# Side-chain replacements in a nanobody against a YHS domain-containing protein

The target is a YHS domain-containing protein from a Chloroflexota bacterium: MEHQHQHDQAAHASNEHIDPVCGMTVVEGREAARAEHNGDTYYFCGKGCQVAFNKNPEKFLKEGPSMQM

The starting binder is a nanobody (VHH): QVQLVETGGGLVQPGGSLRLSCAASGFTVANYNHGWARQVPGKGLEWVSYINDDDDTLYQSSVKGRFTISRDNAKSTVYLQMNSLKPEDTAVYYCARLTFEYDDDGNLVPRYYWGQGTQVTVSS

Modelled complex:
């Protein structure tokens, strides 16, 4: 346990981000779209996720991404 | 009718390869975003790979370099080539189409159209 240092969001490479709408991992520079909200940058796998996020960012930040089946 | 049908799963030894196919009907494959997700026994569903309508691709870090998503628009098929398979890749793999629709509260949300899944088992 001790040698495996904590793995907060830094355990993803520092350039990897979770799309807040769909939950897909997105690499900075390879993303389809970006948005700014309250001083934070968010990265998206597609333009549609960006549009959805921008219409109600707090919904997705509160609820997290969904993969409905 | 939108339909997605996965094939190509099976039993394979560690280090082996499989190619999954996702035959799509009822829509134009080139115009939509597609992905592969998997459900490991006892765990939730997780994204594996994604291809957008511009053919840009994304991969979960654990499969990057081993898996390749692609599509053949003429055959209306999305593929997942899986190489260097490991026991932890054992899962039911689902093909998905992603679209966006308004929910009852007026929010724009993702909607997924899923296939029935195909079992991949990696075992020595």
């Amino acid at each position: 346990m001790e040698h495996q240092h904590q793995h907060d969001q830094a355990a993803h490479a520092s350039n990897e981000h979770i799309d807040p709408v769909c939950g897909m991992t997105v690499v900075e520079g390879r993303e389809a779209a970006r948005a700014e909200h309250n001083g934070d940058t968010y990265y998206f796998c597609g333009k549609g996720c960006q549009v959805a996020f921008n219409k109600n960012p707090e919904k997705f930040l509160k609820e997290g991404p969904s993969m409905q089946m | 009718q939108v339909q997605l049908v996965e094939t190509g799963g099976g039993l394979v030894q560690p280090g082996g390869s499989l190619r999954l196919s996702c035959a799509a009907s009822g829509f134009t494959v080139a115009n939509y975003n597609h992905g592969w997700a998997r459900q490991v026994p006892g765990k939730g569903l997780e994204w594996v790979s994604y291809i957008n309508d511009d053919d840009d691709t994304l991969y979960q870090s654990s499969v990057k370099g081993r898996f390749t998503i692609s599509r053949d628009n003429a055959k209306s098929t999305v593929y997942l080539q899986m190489n260097s398979l490991k026991p932890e890749d054992t899962a039911v793999y689902y093909c998905a189409r992603l679209t966006f629709e308004y929910d009852d509260d007026g929010n724009l949300v993702p909607r997924y159209y899923w296939g029935q899944g195909t079992q991949v088992t990696v075992s020595s």

Residues are numbered sequentially along each chain, without an antibody numbering scheme. All structures and binding outcomes described here are computed predictions, and none has been measured.

The site combines hydrophobic surface with a polar, lysine-bearing edge. The binder's CDR2 lies against target Met24, Val26 and Cys45, while framework residues gather around target Met67 and Met69. CDR3 covers target Val21 and the helix carrying Gly48, Cys49, Val51 and Ala52, then reaches Lys55, Asn56 and Lys59. Each variant is built on and compared with the baseline, the best design so far.

## 1. Phe100Ser, Pro110Phe and Tyr112Ile

With Phe100Ser, Pro110Phe and Tyr112Ile together in CDR3, predicted binding is much weaker. In the starting design, Phe100 rests on target Gly48, Cys49 and Ala52, and Pro110 on target Val21. Binder Tyr112 meets target Met67 and hydrogen-bonds to the Ser66 backbone. The variant cannot be placed reliably on the target. Lost aromatic packing or a loosened loop could be responsible, and the starting design remains the baseline.

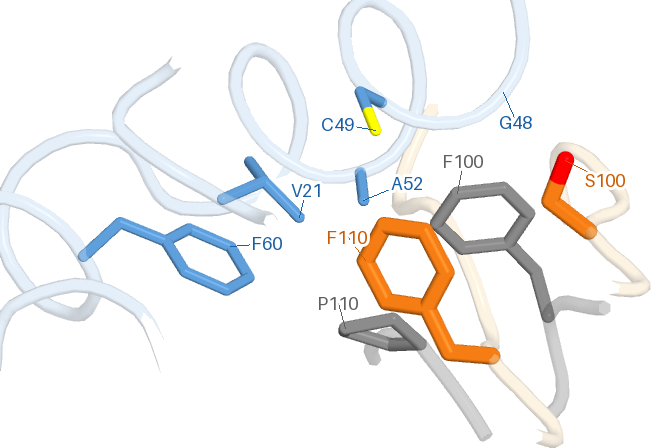
Phe100Ser and Pro110Phe are overlaid on the baseline pose near target Val21, Cys49 and Ala52, with old side chains gray, new ones orange and target residues blue. Dashes in these pictures mark polar contacts in a single prediction; the text counts only contacts that most of the models share.

## 2. Tyr50His, Tyr102Lys and Asn107Tyr

Combining Tyr50His in CDR2 with Tyr102Lys and Asn107Tyr in CDR3 makes predicted binding far weaker. Originally, Tyr50 covers target Met24 and Cys45, Tyr102 lies against target Lys55, and Asn107 hydrogen-bonds to target Asn56. No dependable pose emerges. A new lysine near target Lys55 may be repelled, but the replacements cannot be judged separately.

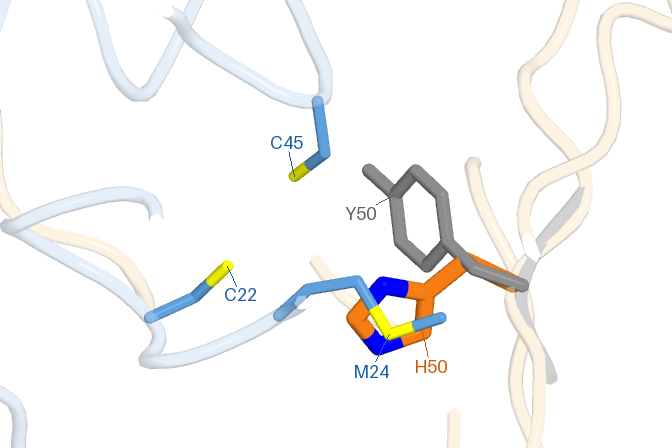
Tyr50His is superimposed on the baseline pose beside target Cys22, Met24 and Cys45.

## 3. Asn107His

Asn107His alone gives weaker predicted binding. Like asparagine, histidine hydrogen-bonds to target Asn56 and lies against Lys59. Binder Val109 and Pro110 even gain packing against target Lys59 and Phe60, respectively. The contacts therefore do not explain the decline.

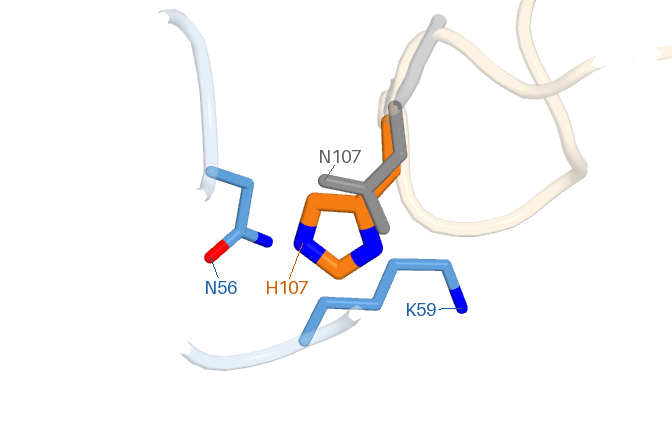
Asn107His is shown with target Asn56 and Lys59.

## 4. Asn107Glu

When the replacement is Asn107Glu, predicted binding is weaker. An acid might be expected to suit target Lys59, yet the model is too uncertain to show whether the contacts with that lysine and target Asn56 survive. Glutamate's extra methylene may carry its polar end beyond the spot that asparagine occupies.

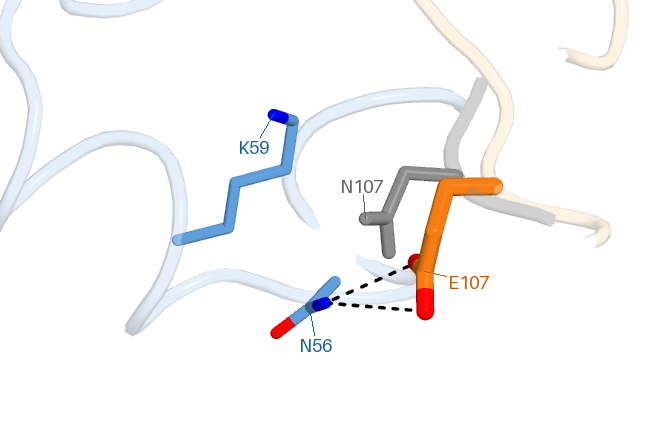
Asn107Glu appears beside target Asn56 and Lys59.

## 5. Leu108Gln

Leu108Gln, in CDR3, leaves predicted binding much weaker. Leucine sits against Val51, Ala52 and Lys55 on the target helix, whereas the glutamine variant has no well-defined placement. An amide is probably a poor partner for the methyl groups and lysine hydrocarbon stem of this patch.

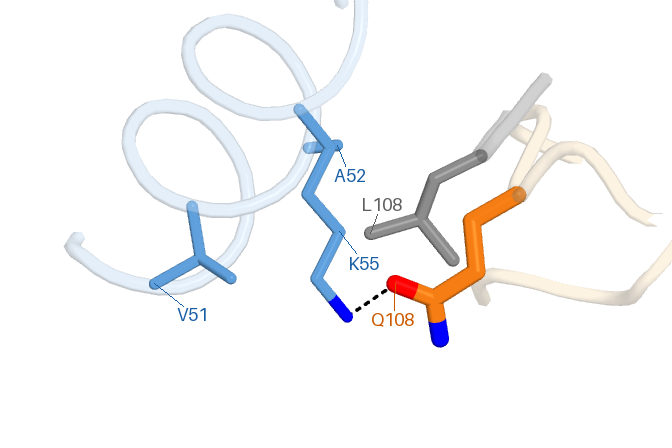
Leu108Gln is shown with target Val51, Ala52 and Lys55.

## 6. Phe100Leu

After Phe100Leu, predicted binding is far weaker. The phenyl ring covers target Gly48, Cys49 and Ala52, small residues that leave the helix surface open to a broad, flat group. Leucine is also hydrophobic but yields no reliable pose, which suggests that the ring's shape or reach matters.

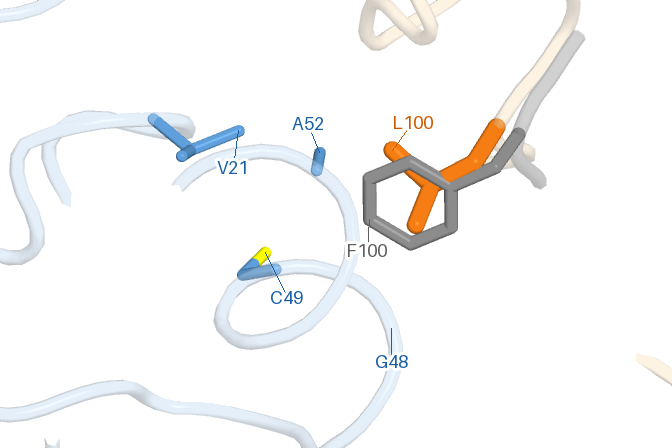
Phe100Leu is drawn among target Val21, Gly48, Cys49 and Ala52.

## 7. Tyr50Leu, Tyr102Glu and Pro110Tyr

The variant carrying Tyr50Leu, Tyr102Glu and Pro110Tyr has much weaker predicted binding. It removes the rings that meet target Met24, Cys45 and Lys55, and puts a bulky residue where proline meets target Val21. Its own contacts are uncertain. Any attraction between the new glutamate and target Lys55 appears insufficient to offset the other changes.

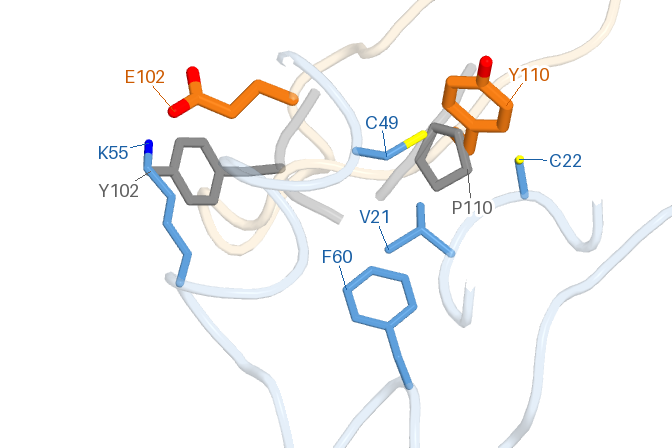
Pro110Tyr and Tyr102Glu appear with target Val21, Cys22, Cys49, Lys55 and Phe60.

## 8. Tyr112Asn

Tyr112Asn makes predicted binding far weaker. Tyrosine lies along target Met67 while reaching the Ser66 backbone with a hydrogen bond. Asparagine is shorter and offers little nonpolar surface to a methionine, so lost packing is a plausible cause, although no trustworthy pose is available to confirm it.

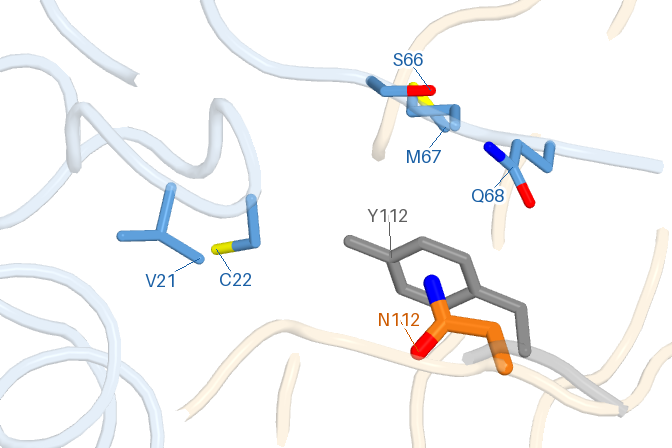
Tyr112Asn is overlaid on the baseline pose near target Ser66, Met67 and Gln68.

## 9. Tyr50Asp, Tyr59Thr and Asp103Glu

With Tyr50Asp and Tyr59Thr in CDR2 and Asp103Glu in CDR3, predicted binding is much weaker. In the baseline, binder Tyr59 only grazes target Met24, and Asp103 only grazes target Lys59. Exchanging Tyr50 for a charge beside target Met24 and Cys45 is thus the likeliest cause, but that replacement is not isolated and the variant's pose is unresolved.

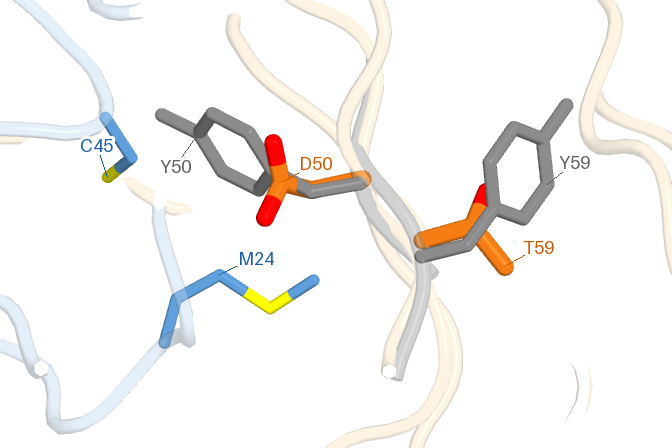
Tyr50Asp and Tyr59Thr are superimposed on the baseline pose beside target Met24 and Cys45.

## 10. Phe100Asp

For Phe100Asp, predicted binding is weaker. A short carboxylate replaces the ring over target Gly48, Cys49 and Ala52, none of which offers a positive charge, and the binder's placement becomes uncertain. Loss of the ring plausibly accounts for both this result and that of leucine, though the contacts do not explain why aspartate costs less.

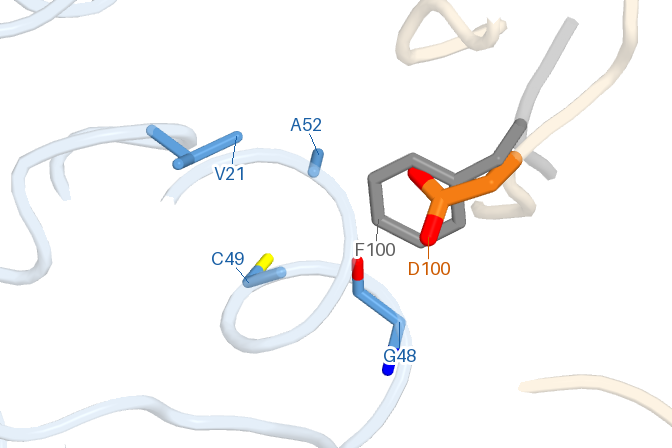
Phe100Asp is laid onto the baseline pose with target Val21, Gly48, Cys49 and Ala52.

## 11. Asn33Asp, Asp56Glu and Asn107Asp

Asn33Asp in CDR1, Asp56Glu in CDR2 and Asn107Asp in CDR3 together give stronger predicted binding. Binder Asp107 keeps the hydrogen bond to target Asn56, packs against both that residue and Lys59, and adds a salt bridge to the lysine. Binder positions 33 and 56, previously without steady contacts, now brush target Gly46 and Ala32, respectively. Elsewhere, binder Asn52 gains a hydrogen bond to the target Cys45 backbone, and Tyr112 loses its bond to target Ser66.

Unlike glutamate, aspartate adds charge while preserving asparagine's length. This may explain the gain, although the other replacements could contribute. All three pass into the new baseline.

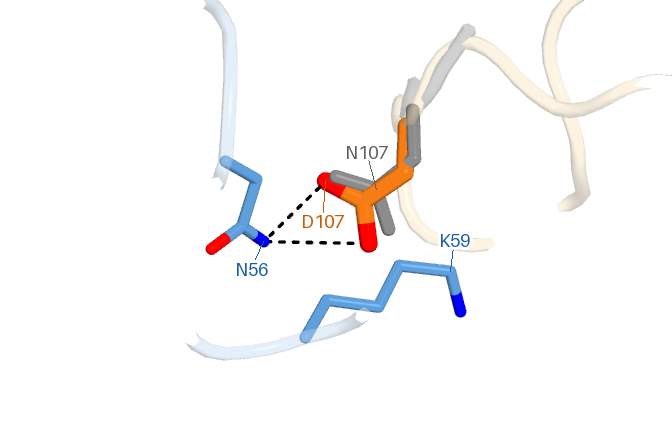
Asn107Asp is shown with target Asn56 and Lys59.

## 12. Thr57Val, Asp103Phe and Tyr112Trp

Adding Thr57Val in CDR2, with Asp103Phe and Tyr112Trp in CDR3, makes predicted binding much weaker. Threonine's hydrogen bonding to target Arg30 gives way to a glancing contact. Asp103 forms a salt bridge with target Lys59 in this baseline, whereas phenylalanine finds no steady partner. Tryptophan meets target Cys22 instead of Met67.

Binder Asp107 also loses its packing against target Lys59, though Pro110 gains contact with target Phe60. Any of these losses could contribute, and the baseline is unchanged.

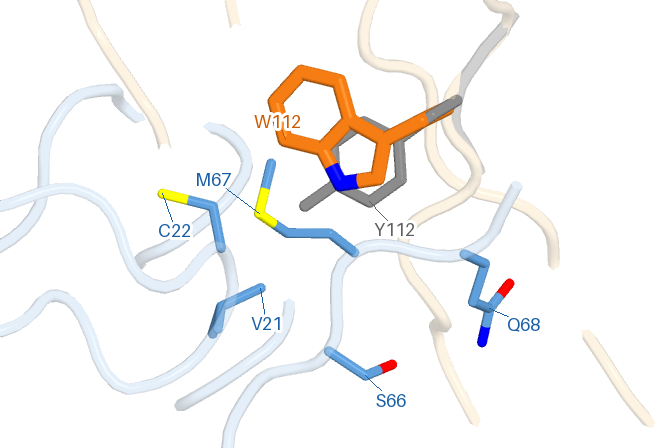
Tyr112Trp is drawn with target Val21, Cys22, Ser66, Met67 and Gln68.

## 13. Glu56Asn

With Glu56Asn in the binder's CDR2, predicted binding is stronger. Glutamate only skims target Ala32, while asparagine hydrogen-bonds to the target Arg30 backbone. An amide can donate a hydrogen bond where a carboxylate cannot, which may suit this spot. Binder Ser61 also gains a hydrogen bond to target Glu16, and Asn52 loses its bond to target Cys45, so a wider adjustment may play a part. The replacement joins the baseline.

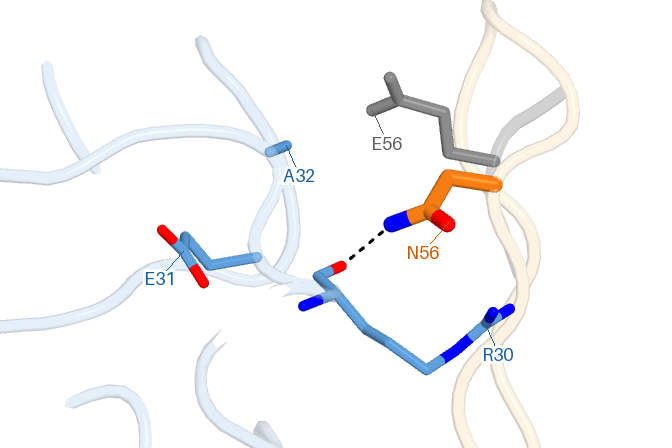
Glu56Asn appears beside target Arg30, Glu31 and Ala32.

## 14. Phe100Asp

Phe100Asp, now made in the updated baseline, gives far weaker predicted binding. The ring over target Gly48, Cys49 and Ala52 is again removed, and again no credible pose results. The polar contacts acquired elsewhere apparently cannot substitute for this packing, and Phe100 stays.

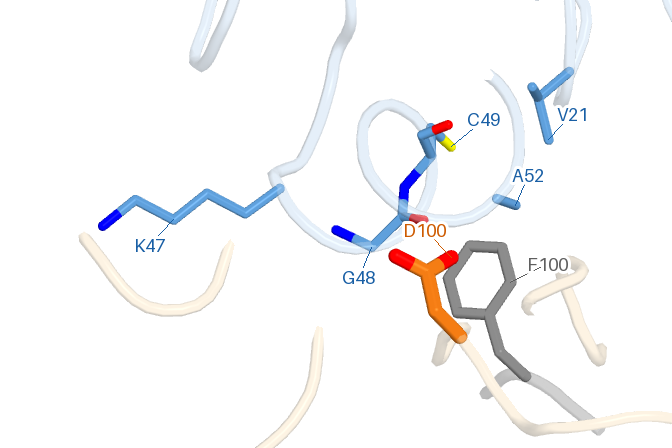
Phe100Asp is overlaid on the baseline pose near target Val21, Lys47, Gly48, Cys49 and Ala52.

## 15. Asp103Arg

The charge reversal Asp103Arg leaves predicted binding weaker. Where aspartate forms a salt bridge with target Lys59, arginine brings a second positive charge close to it. Repulsion and the lost pairing probably outweigh the new packing between binder Pro110 and target Phe60. Aspartate is retained.

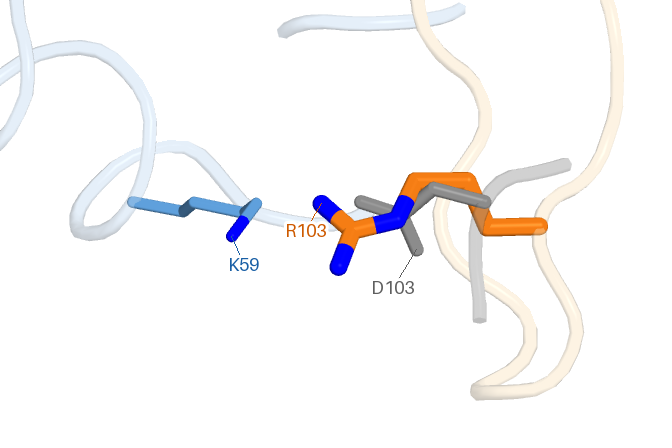
Asp103Arg is shown with target Lys59.

## 16. Leu58Phe

Following Leu58Phe in CDR2, predicted binding is stronger. Leucine contacts target Met24, Val26, Arg30 and Cys45, and phenylalanine keeps all but Arg30. Binder Asn56 and Thr57 also lose their hydrogen bonds to that arginine. In exchange, binder Asn52 regains its bond to the target Cys45 backbone, and Phe100 extends its packing to target Val21. The larger ring may fit the hydrophobic patch well enough to outweigh the polar losses. The replacement is kept.

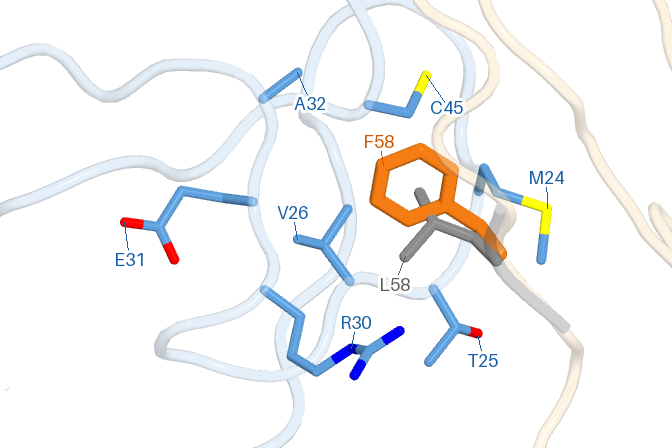
Leu58Phe is drawn with target residues including Met24, Val26, Arg30 and Cys45.

## The resulting design and what the target favors

Variant 16 is the best design overall, with much stronger predicted binding than the start, from which it differs by Asn33Asp, Asp56Asn, Leu58Phe and Asn107Asp.

Its sequence is: QVQLVETGGGLVQPGGSLRLSCAASGFTVANYDHGWARQVPGKGLEWVSYINDDDNTFYQSSVKGRFTISRDNAKSTVYLQMNSLKPEDTAVYYCARLTFEYDDDGDLVPRYYWGQGTQVTVSS

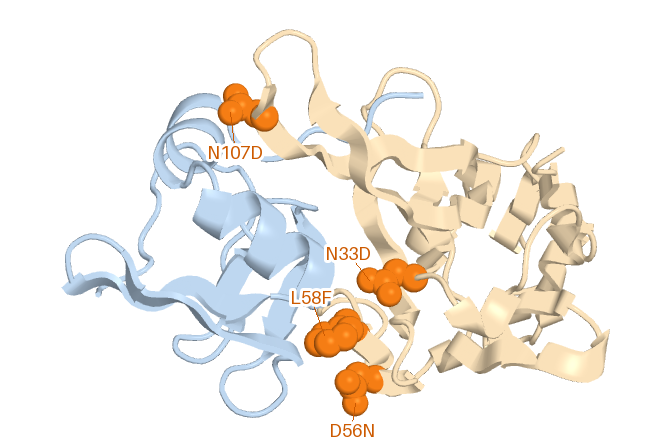
The final complex shows the target in pale blue and the binder in pale orange, with side chains that differ from the start as orange spheres.

The predictions favor a broad hydrophobic contact. Against the target helix, the binder does best with an aromatic ring at 100 and nonpolar leucine at 108. Against target Met24, Val26 and Cys45, phenylalanine is preferred to leucine at binder position 58. Binder Tyr50 shares that patch and seems worth keeping, although it is only ever replaced in combination. Binder Tyr112 and the untested framework residues Leu45, Trp47, Tyr94 and Trp114 cover the region of target Met67 and Met69.

At the polar edge, the models favor short acidic side chains at binder positions 103 and 107. In the final complex, Asp103 holds the salt bridge to target Lys59, while Asp107 packs against that lysine and hydrogen-bonds to target Asn56. Binder Ser61 and Lys64 supply polar partners for target Glu16. At binder position 56, asparagine fares better than glutamate, although its bond to target Arg30 does not persist.

The predictions argue against removing the ring at binder position 100 or 112, making 108 polar, placing a positive charge at 103, or lengthening the side chain at 107.